Scientist: A leucine on a strand of the target, small nuclear ribonucleoprotein E from Euphyllophyta, sits amid the site this nanobody covers.

The target: MASTKVQRIMTQPINLIFRFLQSKARIQIWLFEQKDLRIEGRIIGFDEYMNLVLDDAEEVNVKKKSKKALGRILLKGDNITLMMNAGK

The starting binder: EVQLLESGGGEVQPGGSLRLSCAASGFTVSSYYMSWYRQAPGKQREWVSIILPSGATIYAESVKGRFTISRDNAKNTLYLQMSSLRAEDTAVYYCARNLSRRGVVSLEEEDWYWGQGTLVTVKP

Predicted structure:
């Protein structure tokens, strides 16, 4: 086998963020220790600590199944648990 | 009392440089999220750049690579170094102290604390 080592470094999340930025994908962001609220938006800027500037951001209440427009925001990276393509 | 005073604006030729200053009083600049915004005639105010208490910086795509936000903690002053200026950079520039709640900073809401602005004109 050429290599069995799985790369598990912080640069993997940054690569994902860069791909979302380039593709202009709308993403859903799960927040640390918050299961009822999520943030959706399009990444327009970021830094190496995963602080994100999001455009057209919305606060999604998963329990109520409702959304609240937030506009353009900065989201601190230490609040981010997971990011995924929001689809529609 | 929180006060912000912008200065350093003026007229400049395309490709030129200017350094804007924002003297702050009533709080410590390095403890807050601090931003630059600009408003061109007939346009909405737009976010330009932000510096976090950690010192991390983020820029709007339109200015990335040309503008640098920084601060001098000893002078309690925020700066915006602008280079490779273009006609579309003509605007009144404002500094602001942003409000953070639970890791979210609104960049489109008017902060309670804004400066008076300083005019930057890039000649055609």
């Amino acid at each position: 086998m050429a290599s069995t080592k799985v790369q598990r470094i912080m640069t993997q999340p940054i690569n994902l963020i860069f791909r979302f930025l380039q593709s202009k994908a709308r993403i859903q962001i799960w927040l640390f220790e918050q299961k009822d609220l999520r943030i959706e938006g399009r990444i327009i800027g970021f830094d190496e600590y995963m602080n994100l500037v999001l455009d057209d951001a919305e606060e999604v209440n998963v329990k109520k199944k409702s959304k609240k427009a937030l506009g353009r925001i900065l989201l601190k990276g230490d609040n981010i648990t997971l990011m995924m393509n929001a689809g529609k | 009392e929180v006060q912000l005073l912008e200065s350093g604006g003026g007229e400049v030729q395309p490709g030129g440089s200017l350094r804007l200053s924002c003297a702050a009083s009533g709080f410590t600049v390095s403890s807050y999220y601090m931003s630059w915004y600009r408003q061109a005639p007939g346009k909405q105010r737009e976010w330009v750049s932000i510096i976090l208490p950690s010192g991390a910086t983020i820029y709007a795509e339109s200015v990335k690579g040309r503008f640098t936000i920084s601060r001098d903690n000893a002078k309690n002053t925020l700066y915006l170094q602008m280079s490779s200026l273009r006609a579309e950079d003509t605007a009144v520039y404002y500094c602001a102290r942003n409000l953070s709640r639970r890791g979210v900073v609104s960049l489109e809401e008017e902060d309670w604390y804004w400066g008076q602005g300083t005019l930057v004109t890039v000649k055609p």

What surrounds that leucine?

Colleague: Numbering sequentially along each chain, it is target Leu74, and binder Ile50, Leu52 and Val105 rest against it. The binder's CDR3 runs alongside, making backbone hydrogen bonds with target Arg72, Leu74 and Lys76. Every structure and binding outcome here is computed rather than measured.

Scientist: With the starting binder as the baseline, does binding survive V105F in CDR3 intact?

Colleague: No, it is predicted to weaken. Binder Val105 meets target Leu74 through both backbone and side chain. With phenylalanine, the binder has no reliable placement, perhaps because the ring crowds that pairing.

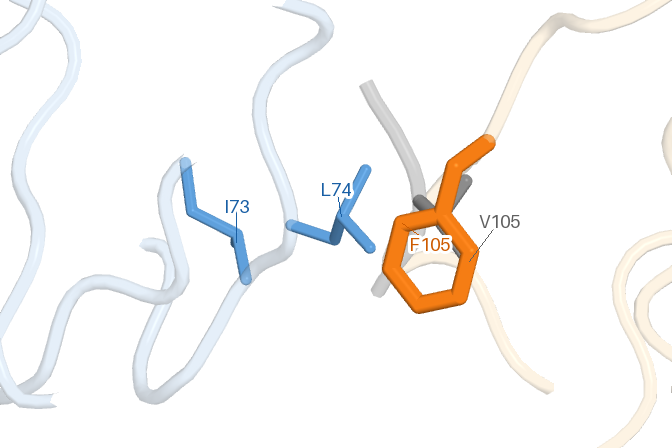
V105F laid onto the earlier pose, with the old side chain gray, the new one orange, and target Ile73 and Leu74 blue. Only one of the repeated predictions is pictured each time, with dashes for its possible hydrogen bonds; only those that persist from model to model count as bonds in the text.

Scientist: Does V105L weaken the interaction?

Colleague: Yes, predicted binding weakens, again without a trustworthy pose. Leucine keeps the hydrophobic character but gives up valine's beta branching, which may favor the extended backbone that pairs with target Leu74.

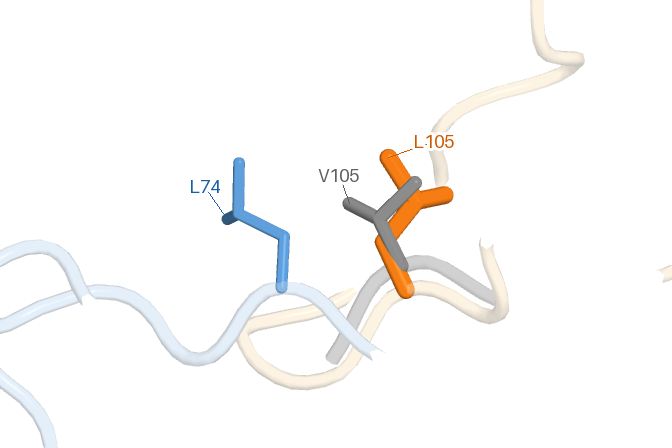
V105L beside target Leu74.

Scientist: Next door, does S106H help or hurt?

Colleague: It helps predicted binding greatly and becomes the baseline. Binder Ser106 only grazes target Arg72 and Ile73, whereas histidine lies against Leu70 and Ile73. A larger polar side chain seems to reach surface that serine cannot.

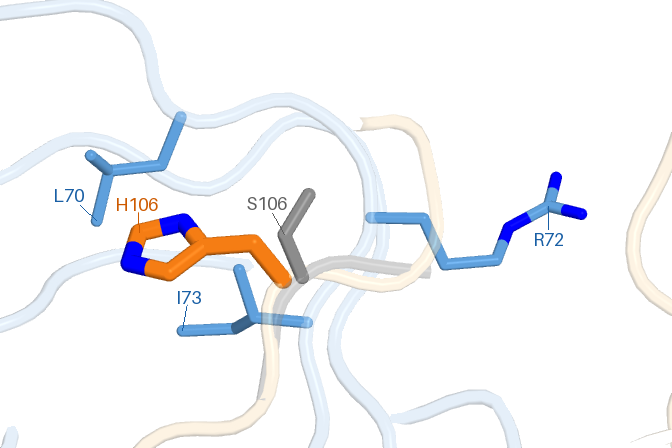
S106H with target Leu70, Arg72 and Ile73.

Scientist: How does the Y33T variant, in CDR1, fare against this baseline?

Colleague: Far worse, by prediction. Binder Tyr33 only brushes target Leu74 and Lys76, yet threonine leaves the pose uncertain. Such light contacts don't explain a loss this large.

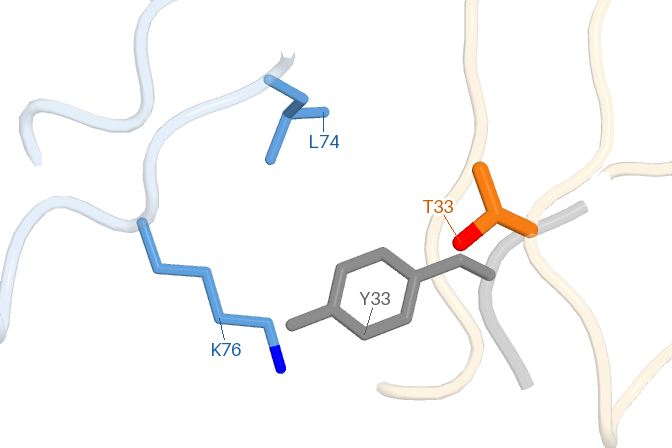
Y33T near target Leu74 and Lys76.

Scientist: Would dropping the variant with L52H, I58L, G103A and E108D mean missing a better binder?

Colleague: No, predicted binding falls steeply. In the baseline's CDR2, Leu52 touches target Asn51, and Ile58 covers a patch including target Gly45, Phe46 and Val53. Binder Gly103 and Glu108 hydrogen-bond to the backbone of target Lys76 and Arg72, respectively. No dependable pose emerges, and no single edit can be blamed.

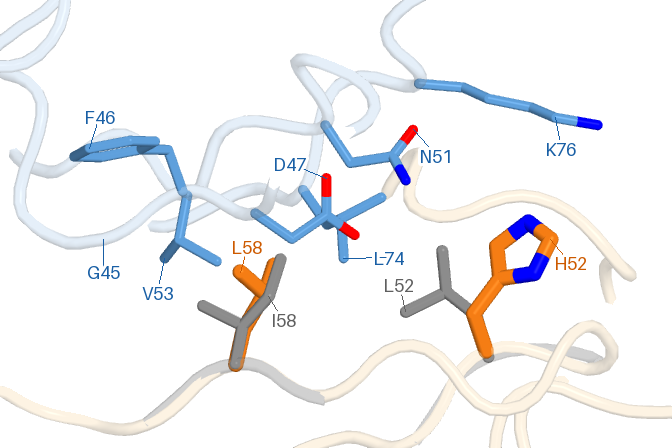
I58L and L52H laid onto the earlier pose, near target Gly45, Asn51 and Val53.

Scientist: How should a variant with T57K, I58Y, V105I and E108Y rank?

Colleague: Far below the baseline in predicted binding, with its placement unresolved. Binder Thr57 skims target Asp47, so lysine could offer a favorable charge, while tyrosine might crowd the patch under binder Ile58. The individual effects can't be separated.

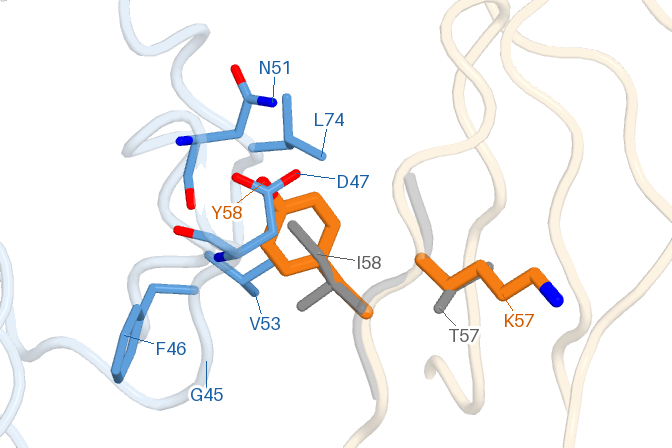
I58Y and T57K laid onto the earlier pose, near target Gly45, Asp47 and Val53.

Scientist: Does binding survive L52I, I58V, V105L and L107Y together?

Colleague: No, it is expected to weaken sharply, and no clear pose remains. Binder Leu107 normally nestles against target Val53, Arg72 and Ile73, so this alters hydrophobic contacts in both CDR2 and CDR3. V105L is unfavorable alone in the starting binder, but the others may contribute.

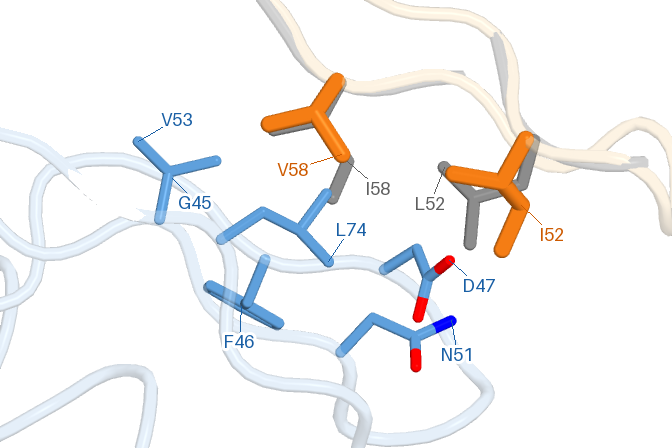
I58V and L52I laid onto the earlier pose, near target Asn51, Val53 and Leu74.

Scientist: Does combining L52F, G103Q, H106R and E108D weaken the interaction?

Colleague: No, the modelled interaction tightens, making this the baseline. Binder Phe52 reaches beyond target Asn51 to Asp47, Val53 and Leu74. Binder Gln103 keeps the backbone bond to target Lys76 and adds contact with Asn79. Binder Arg106 gives up target Ile73 but hydrogen-bonds to the backbone of Leu70. The shorter binder Asp108 loses the bond to target Arg72, but also escapes the like charge of Asp55.

The pose shifts too. Binder Tyr33 now bonds to target Asn51 and leans on Leu74, while the binder's framework Trp47 trades target Val53 for Ile44. Binder Ile50 leaves target Leu74, and binder Ile58 leaves target Phe46. The credit belongs to the edits as a set.

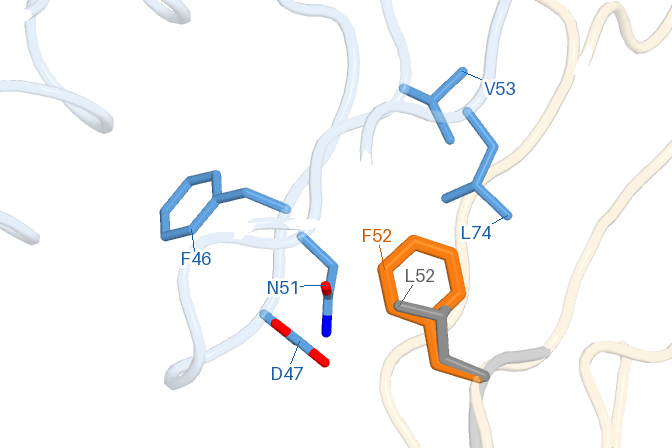
L52F, with the old binder laid onto the new pose, near target Asp47, Asn51, Val53 and Leu74.

Scientist: Does N98L in CDR3 help or hurt?

Colleague: It helps in the prediction and joins the baseline. Binder Asn98 has no consistent target contact, and leucine just reaches target Leu74, while binder Ser100 loses a backbone bond to target Lys76. Those contacts hardly explain the gain; leucine may support the loop internally.

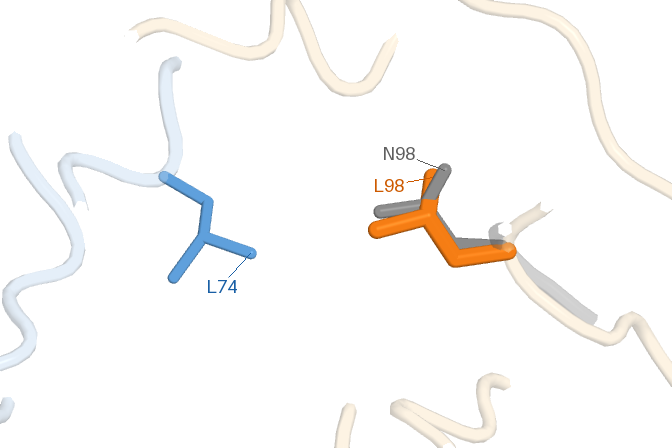
N98L near target Leu74.

Scientist: Briefly, how does the L107F variant fare?

Colleague: About equally in predicted binding, so leucine stays. Phenylalanine keeps the backbone bond to target Arg72 and adds Val53 and Leu74 to its contacts. Binder Val104 loses target Ile73, possibly offsetting that.

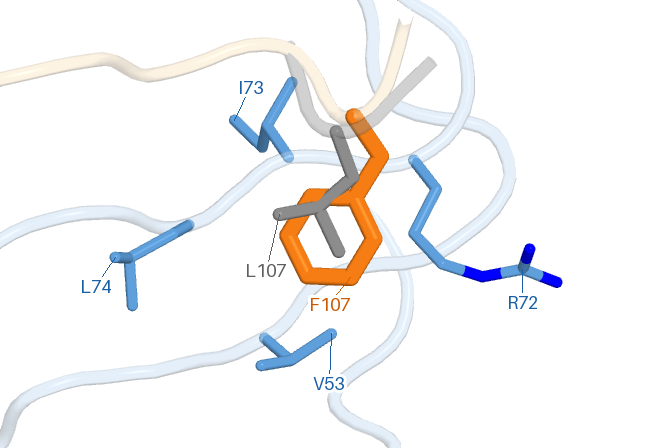
L107F with target Val53, Arg72, Ile73 and Leu74.

Scientist: Would dropping the variant with F52A, A56F, Q103D and V105W mean missing a better binder?

Colleague: No, predicted binding drops heavily, with no credible pose. Alanine removes the ring covering target Val53 and Leu74, phenylalanine adds bulk by target Asp47, aspartate brings charge near target Asn79, and tryptophan may disturb the backbone pairing. Any of these could matter.

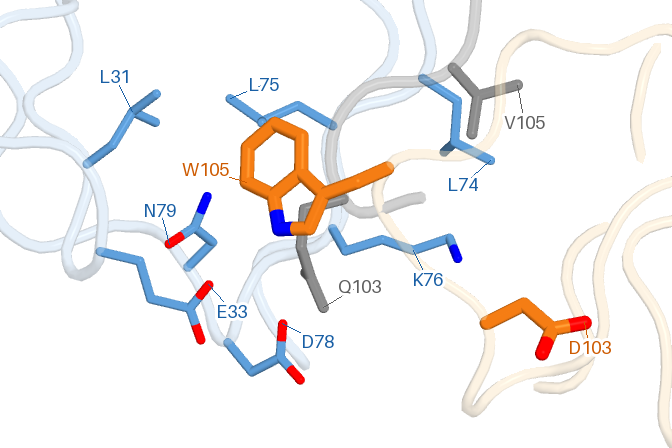
Q103D and V105W laid onto the earlier pose, near target Leu74, Lys76, Asp78 and Asn79.

Scientist: Where does L107W rank?

Colleague: Below the baseline, as computed. Tryptophan touches the same target residues as phenylalanine, but its bulk seems to unsettle neighbors. Binder Phe52 swaps target Leu74 for Phe46, and binder Arg106 loses its bond to target Leu70.

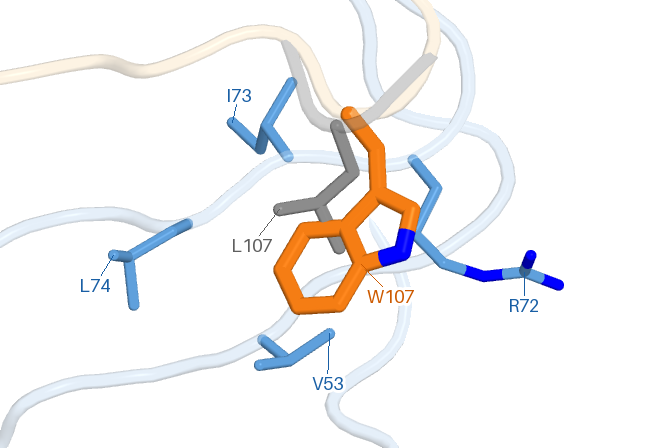
L107W with target Val53, Arg72, Ile73 and Leu74.

Scientist: Does binding survive R106F intact?

Colleague: No, it is predicted to weaken greatly. Phenylalanine removes a like charge near target Lys68 and touches Leu70 and Ile73, as histidine does, while neighboring binder residues gain packing. But it loses arginine's hydrogen bond to the target Leu70 backbone. Since histidine also does well here, polarity combined with reach may matter more than packing alone.

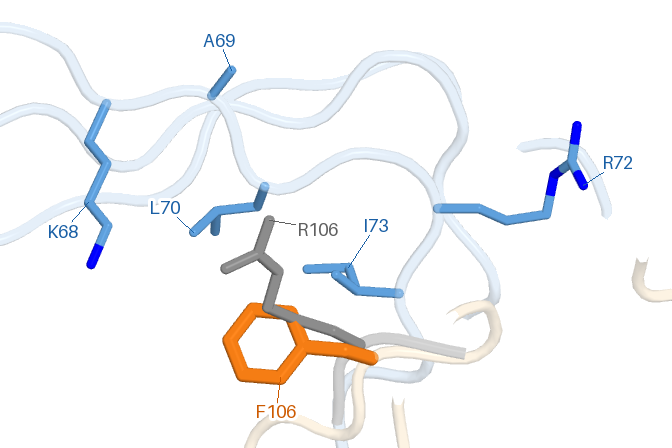
R106F with target Lys68, Leu70 and Ile73.

Scientist: Does F52T weaken the interaction?

Colleague: Yes, the modelled interaction weakens. Threonine gains a hydrogen bond to target Asp47, which apparently cannot replace the ring's broad coverage. Binder Ser54 and Gln103 also lose their packing against target Asp47 and Lys76, respectively.

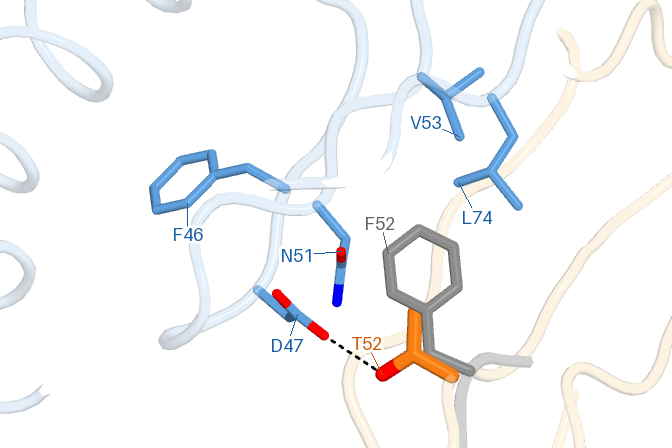
F52T with target Asp47, Asn51, Val53 and Leu74.

Scientist: Does R101K in CDR3 help or hurt?

Colleague: Neither, by prediction, so arginine stays. Binder Arg101 only skims target Lys76, and lysine keeps the charge without any lasting contact. There seems little to lose.

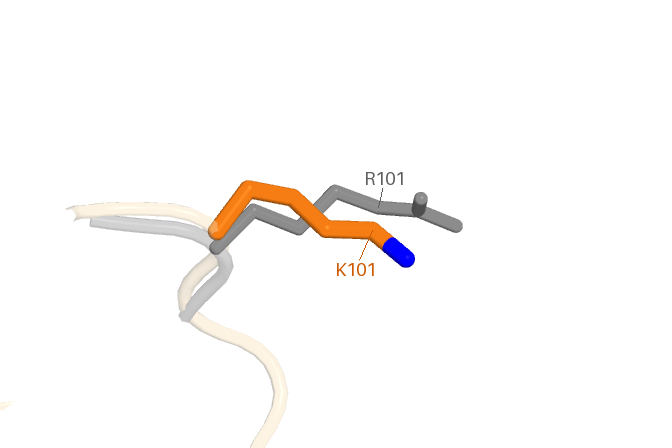
R101K, with no target residue close enough to be drawn.

Scientist: How does the F52K variant compare with the baseline?

Colleague: It is predicted to fare far worse, with no settled pose. Lysine might pair with target Asp47, but replacing a flat ring with a charge beside target Val53 and Leu74 probably costs much more.

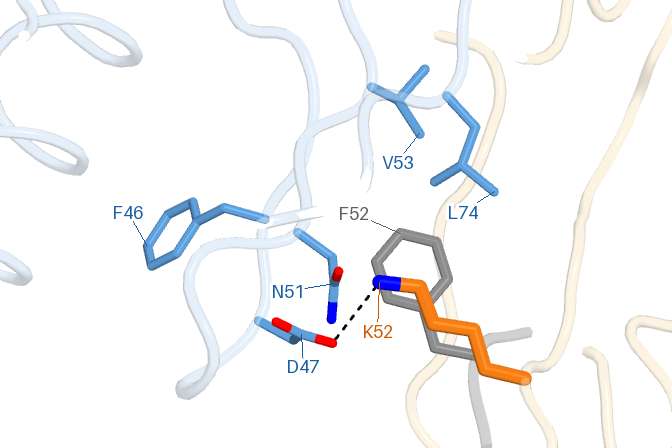
F52K with target Asp47, Asn51, Val53 and Leu74.

Scientist: Would dropping the variant with F52L, A56S, I58L and R106S mean missing a better binder?

Colleague: No, computed binding declines sharply. Binder Leu52 and Ser56 retain only glancing contacts, binder Leu58 loses target Ile44, and binder Ser106 no longer holds target Leu70. The interface thins in several places, so the cause isn't isolated.

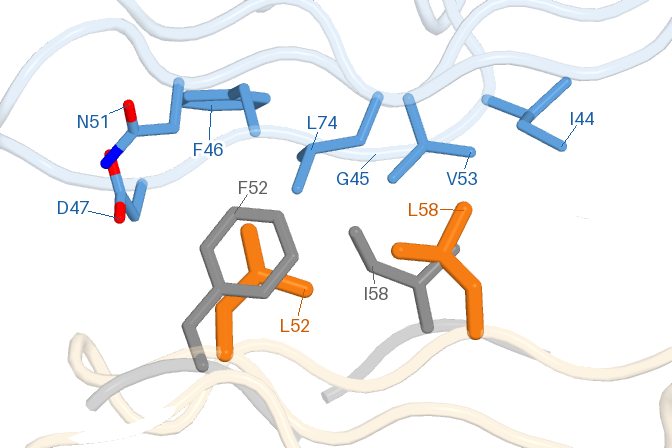
I58L and F52L with target Ile44, Gly45, Asp47 and Val53.

Scientist: How should I58K rank?

Colleague: Far below the baseline in predicted binding. Binder Ile58 sits against target Ile44, Gly45 and Val53, and with lysine the pose becomes uncertain. That nonpolar patch likely offers nothing to compensate for burying a charge.

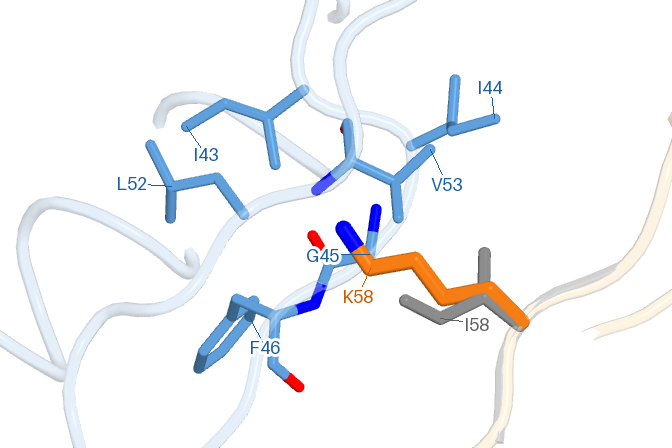
I58K laid onto the earlier pose, near target Ile44, Gly45 and Val53.

Scientist: Which design is best overall?

Colleague: The one carrying L52F, N98L, G103Q, S106R and E108D relative to the start. It is predicted to bind far better, with a confidently modelled interface.

Its sequence: EVQLLESGGGEVQPGGSLRLSCAASGFTVSSYYMSWYRQAPGKQREWVSIIFPSGATIYAESVKGRFTISRDNAKNTLYLQMSSLRAEDTAVYYCARLLSRRQVVRLDEEDWYWGQGTLVTVKP

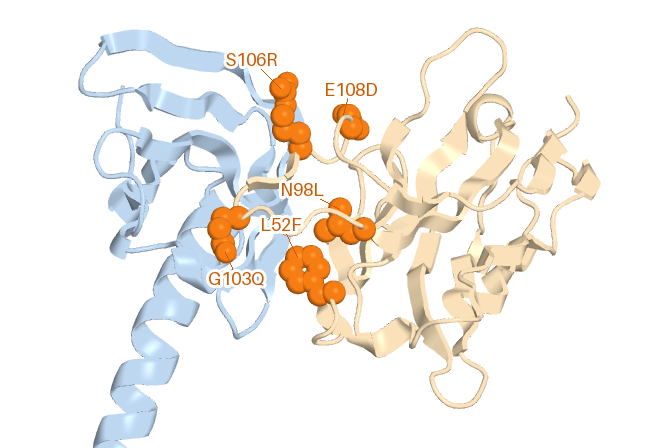
The final complex, with the target pale blue, the binder pale orange, and side chains that differ from the start as orange spheres.

Scientist: So what does this target want from a binder?

Colleague: The predictions favor a CDR3 whose positions 103, 105 and 107 pair backbone to backbone with target Lys76, Leu74 and Arg72. Along that binder stretch they prefer valine at 105, leucine or phenylalanine at 107, and a sizeable polar residue at 106, arginine or histidine, reaching target Leu70.

Alongside, they favor binder Phe52 over target Val53 and Leu74, binder Ile58 on the nonpolar patch around target Gly45, and binder Tyr33 by target Asn51. They argue against lysine at binder 52 or 58, threonine at 33 or 52, larger side chains at 105, serine or phenylalanine at 106, and tryptophan at 107. Extra contact alone is no promise of better predicted binding.